# Editing a nanobody against an archaeal antibiotic biosynthesis monooxygenase

Target, an archaeal antibiotic biosynthesis monooxygenase: MTITLIATMSIREGMMEDAKKALKEGVPKVLANEPGLLEYSPHTVGGKGNENLIIFYEIYKDQEAQKIHGENQRKFDFMHTFGRYVDRNVPVDFKFCSKIL

Starting nanobody, numbered sequentially along the chain: QVQLQESGGGLVQAGDSLRLSCAASGRTDDINYMGWFRQAPGKEREFVAASNLHGQIIDSVKGRFTISRNNAKNTVYLQMNSLKPEDTAVYYCVAILLPFDLDLEPFFPEIYWGQGTQVTVSS

Structure prediction before any mutation:
Amino acid sequence: MTITLIATMSIREGMMEDAKKALKEGVPKVLANEPGLLEYSPHTVGGKGNENLIIFYEIYKDQEAQKIHGENQRKFDFMHTFGRYVDRNVPVDFKFCSKIL
Amino acid sequence: QVQLQESGGGLVQAGDSLRLSCAASGRTDDINYMGWFRQAPGKEREFVAASNLHGQIIDSVKGRFTISRNNAKNTVYLQMNSLKPEDTAVYYCVAILLPFDLDLEPFFPEIYWGQGTQVTVSS
């Protein structure tokens, strides 16, 4: 059974370009190292008031793939760099999703 | 880094109520969300409910199931009322962490699952 997760994060004022640069470098490395990570794609959000938002769309093959992803986060230096740009005063929104089809 | 212990599952009759508990230990200061999924035999794991540390409730089932959270105990509860045979499933606790110290811990959300607790509702 796949696990689908959508996470919405707020980026600190003035840090969006730095955050995007870190993701552009790091996300391909995550995908290359995790064959069970079927989808791992950050997106910016259009519209007024959404200028500092990034949405992650994540699909894991199964719970083991998600566990491996969690364990692997310590291996990627970009995790520490990207995290410095996140506004921790704004709660991260997480949506666990079920496929309709 | 985080251990999740579910309790409160069991065999009940249709129409009964049951309260699940999930207590977190370990790196609990970083827990952002705690919640519940369930998986019936032969079905995909289905989202039930979650609560963030600010008390906002995110659920997919209205009316019969209520989630609550005790932040001081790092415990989340699922109150299940008017249980039906179709509620029979393994119920999994989930915790999502945002690390407190970015220099010492990875940032990206860490997702931890409990081992699951069986809920069986007989007709």

Every structure and effect described here was computed by a prediction model, not measured.

## Design 1: L102W/F108A/I111R

In the binder's CDR3, Leu102 lay against the target's Arg88, Phe108 against Gln73 and Met79, and Ile111 against Gln66. Relative to the starting design, predicted affinity was lowered. No reliable pose emerged, and the combined edits left the cause unclear.

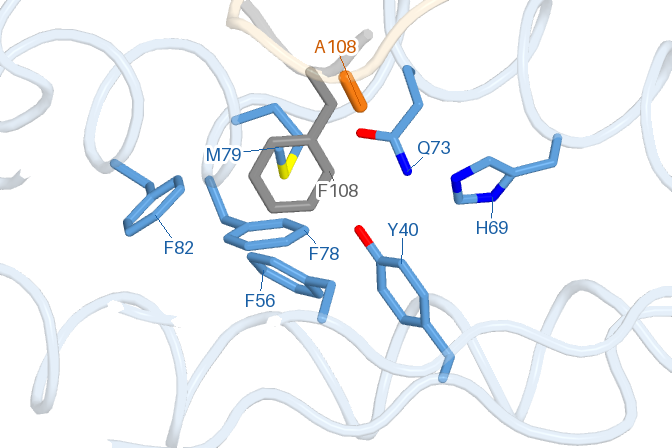
F108A near the target's Gln73 and Met79, with the old side chain gray, the new one orange and target residues blue. Only one of the repeated predictions is pictured each time, with dashes for its possible hydrogen bonds; a bond that most other predictions lack is treated as absent in the text.

## Design 2: F100Y

Phe100 in CDR3 only grazed the target's Arg88. Predicted affinity was roughly maintained. The added hydroxyl brought no evident benefit, and the pose was too uncertain to interpret.

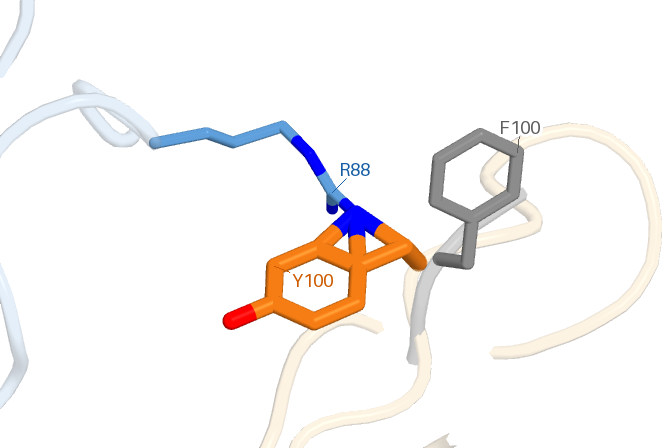
F100Y beside the target's Arg88.

## Design 3: I111S

This edit changed only Ile111, the CDR3 residue resting on the target's Gln66. The model indicated impaired binding. It gave no dependable pose, but small, polar serine probably could not replace isoleucine's nonpolar surface.

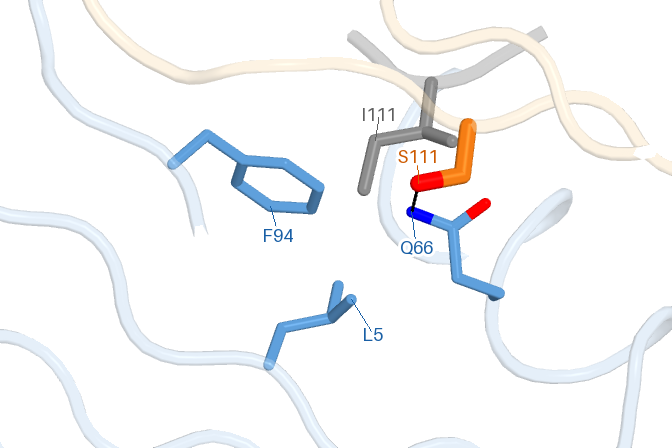
I111S with the target's Leu5, Gln66 and Phe94.

## Design 4: R27Y

Arg27 in CDR1 sat near the target's Arg74, another positive charge. The edit left the binder about as potent in the prediction. Tyr27 found no lasting contact, suggesting that the repulsion had cost little. The starting design remained the best design so far.

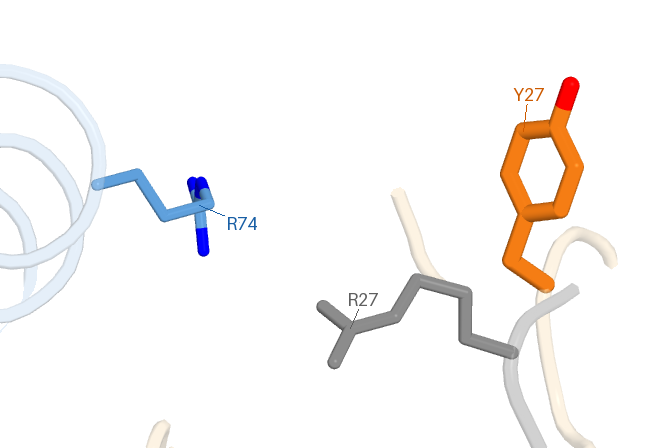
R27Y and the target's Arg74.

## Design 5: L104D

Leu104 in CDR3 had no stable partner on the target. Predicted affinity was neither clearly raised nor lowered. Aspartate found no partner either, which may explain why the new charge mattered little.

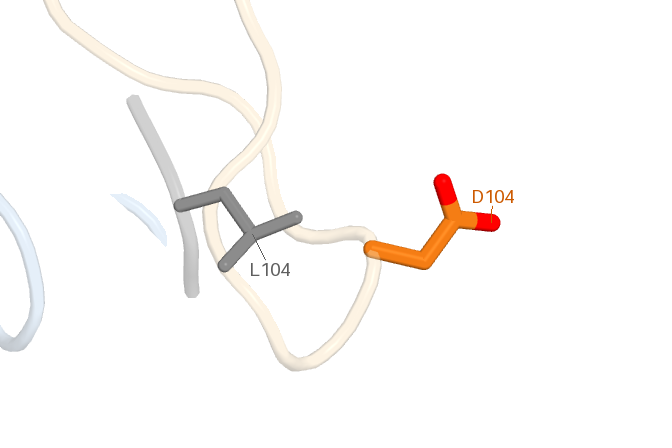
L104D, with the old binder overlaid on the new pose and no target residue close enough to draw.

## Design 6: N32H

Asn32 in CDR1 brushed the target's Val92 and Phe94. Modelled affinity held about steady. Histidine's placement was uncertain, but asparagine seemed to contribute little in this design.

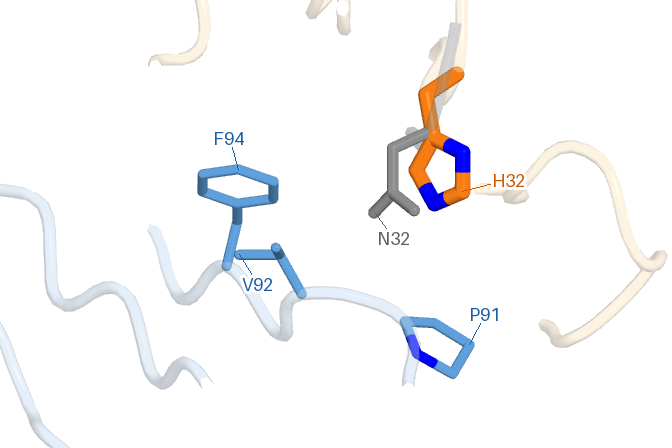
N32H near the target's Pro91, Val92 and Phe94.

## Design 7: Y33L

Tyr33 in CDR1 leaned on the target's Phe94 and hydrogen-bonded to its backbone. The model predicted greatly improved binding, and this became the best design so far.

Leu33 gave up the hydrogen bond but touched both Phe94 and Phe96 on the target's strand. The binder's Asn32 gained a hydrogen bond to the target's Val92 backbone, and its Phe108 met the target's Gly70, while some framework contacts were lost. Compact, nonpolar leucine probably suited the aromatic patch and let CDR1 settle against the strand.

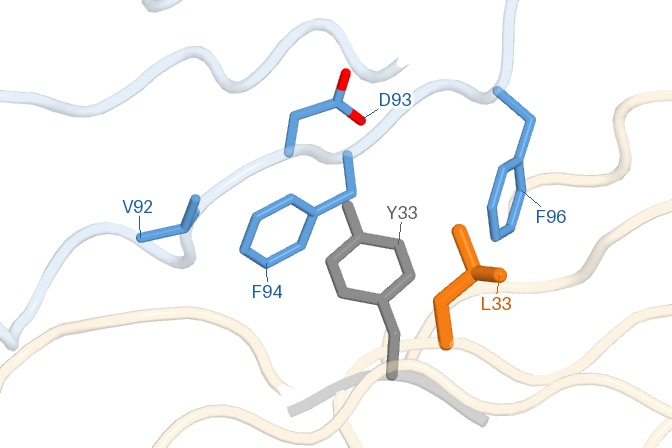
Y33L with the target's Val92, Asp93, Phe94 and Phe96.

## Design 8: P99E

On the Y33L background, Pro99 in CDR3 made no consistent target contact. The edit made the binder less potent in the prediction. Glu99 also stayed out of contact, while the binder's Phe107 lost the target's Phe82. Proline's rigid ring may have been holding the loop in shape.

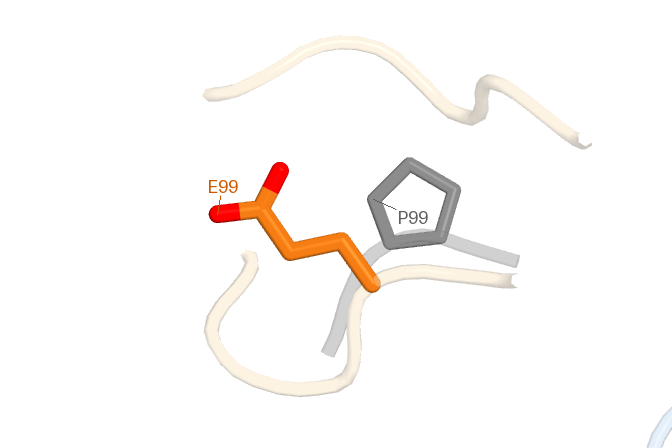
P99E, with no target residue close enough to draw.

## Design 9: H54G/E105D/P106G

His54 in CDR2 rested on the target's Pro91. In CDR3, Glu105 skimmed the target's Arg74 and His80, and Pro106 met Gln73. Against Y33L, predicted affinity fell.

The pose shifted, and neither glycine kept a steady contact. Asp105 formed a salt bridge with the target's Arg88, but this apparently could not offset the lost packing or added flexibility.

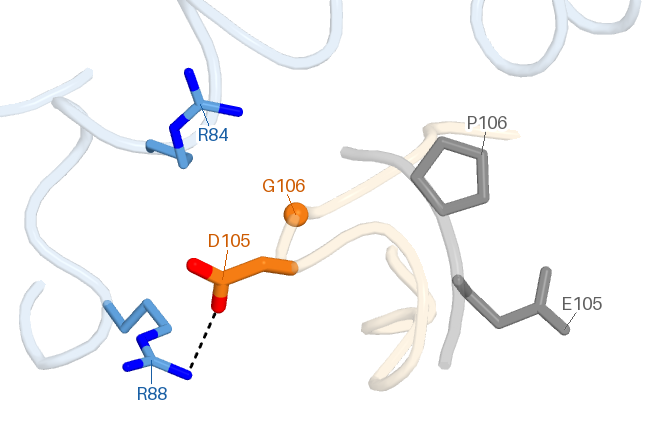
P106G and E105D near the target's Arg84 and Arg88, with the old binder overlaid on the new pose.

## Design 10: N32F/V94A/I96L

Asn32 hydrogen-bonded to the target's Val92 backbone and touched Phe94. In CDR3, Val94 contacted the target's Phe96, and Ile96 both phenylalanines. Predicted affinity worsened sharply.

All the new side chains still reached the aromatic patch, but Phe32 could not make asparagine's hydrogen bond, and the binder's Leu33 and Leu98 lost contacts with the strand. A disturbed fit seemed likely, though no single edit could be blamed.

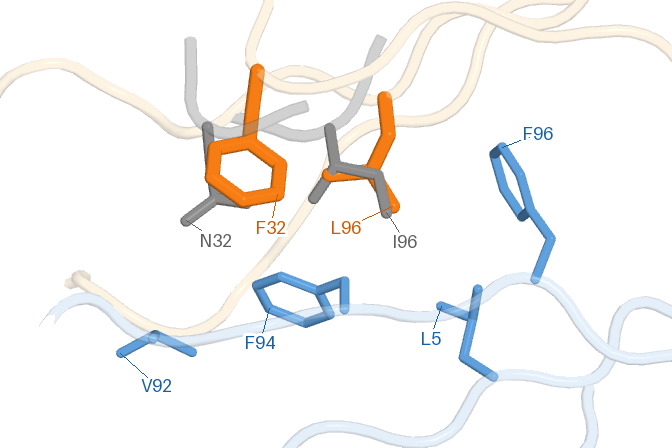
I96L and N32F with the target's Leu5, Val92, Phe94 and Phe96.

## Design 11: I96L/E105Q/F108K

Ile96 lay on the target's Phe94 and Phe96, Glu105 grazed Arg74 and His80, and Phe108 covered the helix at Gly70, Gln73 and Arg74. The model indicated severely impaired binding.

Leu96 added a contact with the target's Leu5 and Gln105 stayed peripheral, but the binder's Asn32 lost its hold on the strand. Lys108 no longer reached the target's Gly70 and put positive charge beside Arg74, one plausible contributor.

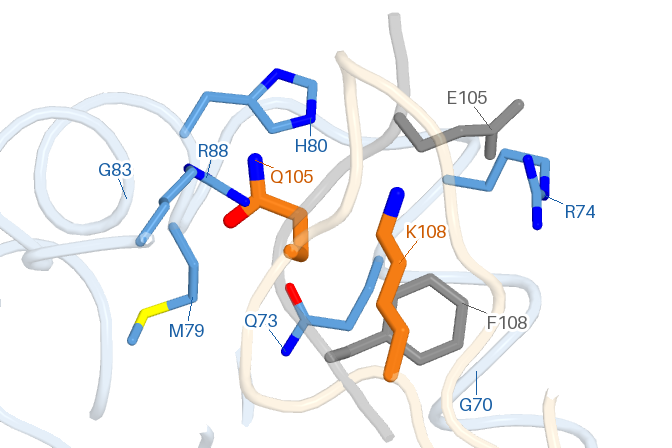
F108K and E105Q near the target's Gly70, Gln73, Arg74 and His80.

## Design 12: N52Q

Asn52 in CDR2 lightly touched the target's Asp93. The edit rendered the binder about equally potent in the model. The longer glutamine packed against Asp93, while the binder's Leu33 lost the target's Phe94 and Phe96. These changes may have cancelled out, or Leu33's benefit may not have depended on those contacts alone. Y33L stayed the best design so far.

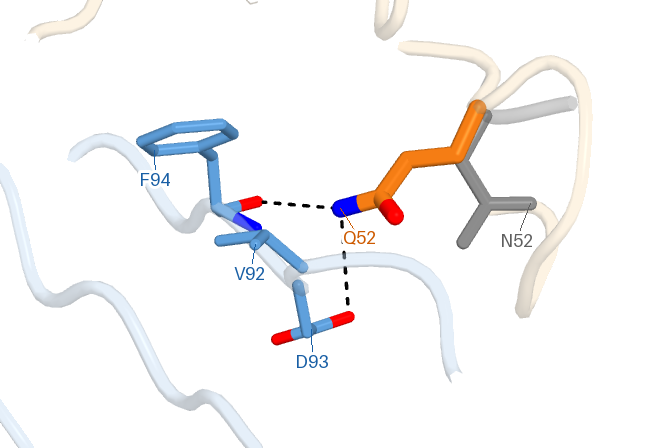
N52Q beside the target's Val92, Asp93 and Phe94.

## Design 13: N32H

This edit returned on the Y33L background, where Asn32 bonded to the target's Val92 backbone and touched Phe94. Predicted affinity was greatly lowered.

His32 only brushed Val92, the pose moved, and the backbones of the binder's Pro109 and Ile111 lost their hydrogen bonds to the target's Gln66. The edit was probably tolerated in Design 6 because asparagine had no such bond to lose there.

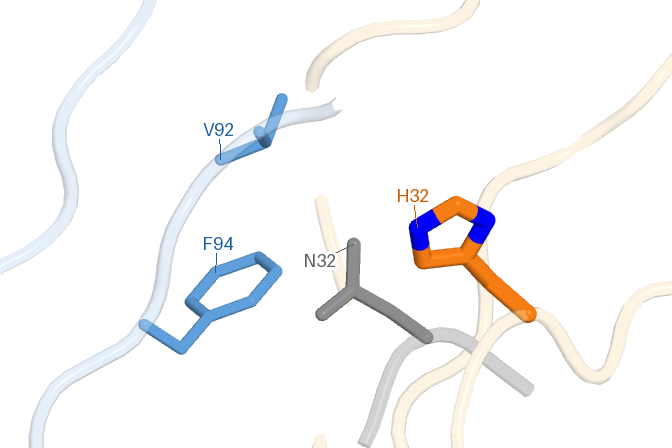
N32H with the target's Val92 and Phe94.

## Design 14: V94I

The binder's Val94, at the base of CDR3, touched the target's Phe96. Modelled affinity worsened greatly. Ile94 kept that contact, but the binder's Asn32 came off the strand and its Pro109 lost the hydrogen bond to the target's Gln66. The extra carbon may have crowded a snug site.

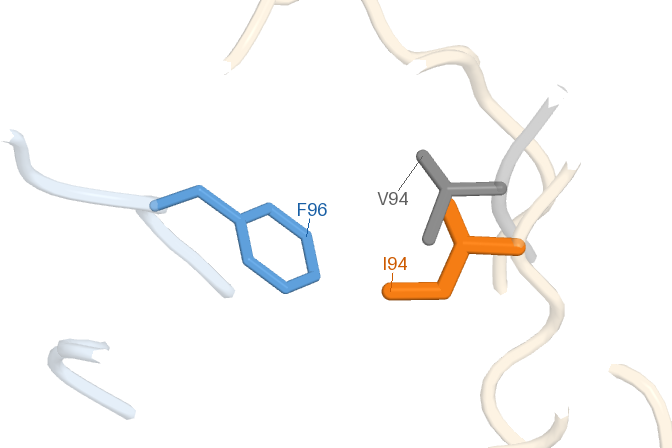
V94I against the target's Phe96.

## Design 15: L102D/E105D/F107I

In CDR3, Leu102 grazed the target's Gly83 and Arg88, and Glu105 grazed Arg74 and His80. Phe107 spread across the target's Met9, Phe82, Gly83, Val86 and Val92. The model predicted improved binding, and this replaced Y33L as the best design so far.

Asp102 only skimmed Arg88, Asp105 brushed Gly83, and Ile107 kept just Val86, so the contacts did not explain the gain. Added negative charge may have suited this arginine-rich region, but no edit was tested alone.

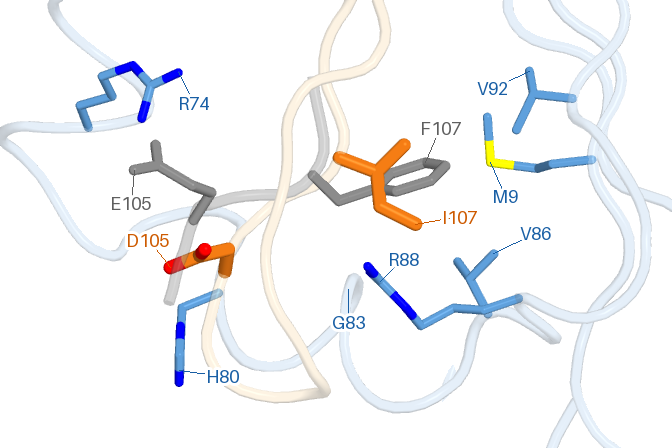
F107I and E105D near the target's Met9, Gly83, Val86 and Arg88.

## Design 16: D101L/L104I/I111S

In the updated CDR3, Asp101 had no steady partner and Leu104 brushed the target's His80 and Arg84. Ile111 lay against the target's Gln66 and Phe96, its backbone bonded to Gln66. The edits made the binder far less potent in the prediction. No trustworthy pose resulted. I111S was a likely contributor, having been unfavorable alone in Design 3.

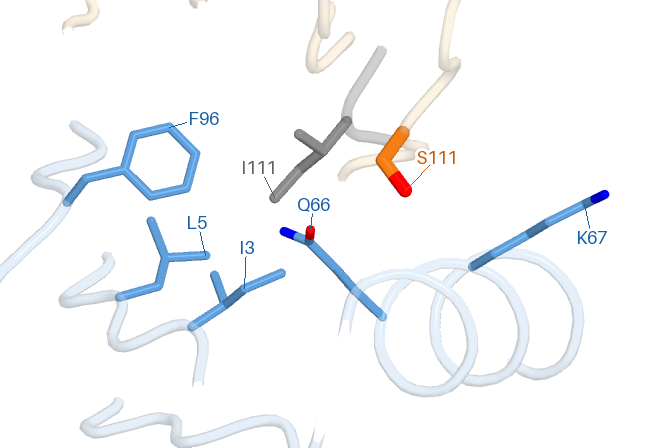
I111S among the target's Ile3, Leu5, Gln66 and Phe96.

## Design 17: L98V/D103E/P106G

In CDR3, Leu98 contacted the target's Val92 and Phe94, Asp103 skimmed Arg12, Arg84 and Arg88, and Pro106 rested on Gln73 and His80. Relative to the best design so far, predicted affinity was lowered.

Val98 no longer reached Val92, Glu103 had no stable partner, and Gly106 only grazed Gly83. A new salt bridge from the binder's Asp101 to the target's Arg74 apparently did not compensate for the smaller side chains and looser loop.

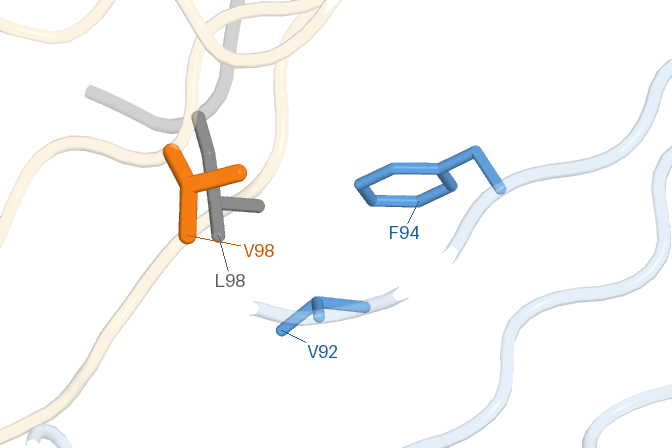
L98V with the target's Val92 and Phe94.

## What the target wants from a binder

The best design overall was Design 15, carrying Y33L/L102D/E105D/F107I, with far better predicted binding than the start.

Final sequence: QVQLQESGGGLVQAGDSLRLSCAASGRTDDINLMGWFRQAPGKEREFVAASNLHGQIIDSVKGRFTISRNNAKNTVYLQMNSLKPEDTAVYYCVAILLPFDDDLDPIFPEIYWGQGTQVTVSS

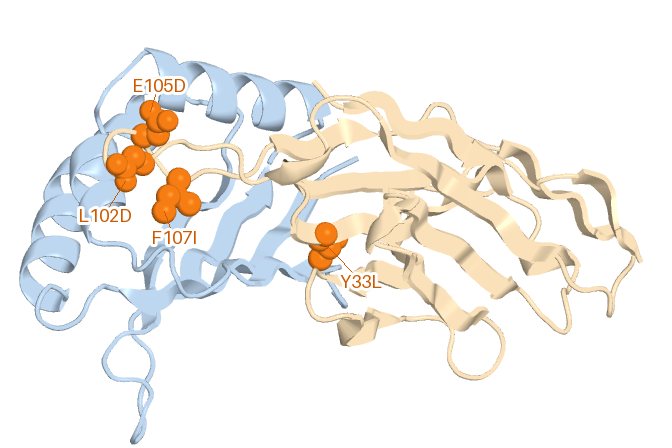
The final complex, with the target pale blue, the binder pale orange and side chains that differ from the start as orange spheres.

The predictions favored closely fitted nonpolar side chains around the target's Phe94 and Phe96: the binder's Leu33, Val94, Ile96, Leu98 and Ile111, joined by framework Phe37 and Phe47. With leucine at binder position 33, they also favored asparagine at 32, bonded to the target's Val92 backbone.

Along the target's helices, the best model placed Phe108 over Gly70, Gln73 and Arg74, and paired Glu110 with Arg74. The backbones of the binder's Pro109 and Ile111 bonded to the target's Gln66. Aspartates at binder positions 102 and 105 and isoleucine at 107 were favored as a set.

The predictions argued against histidine at 32 beside Leu33, isoleucine at 94, glutamate at 99 and serine at 111. Designs that replaced Ile96, Pro106 or Phe108 also fared worse, though always with other edits present. New salt bridges did not rescue designs that had lost packing.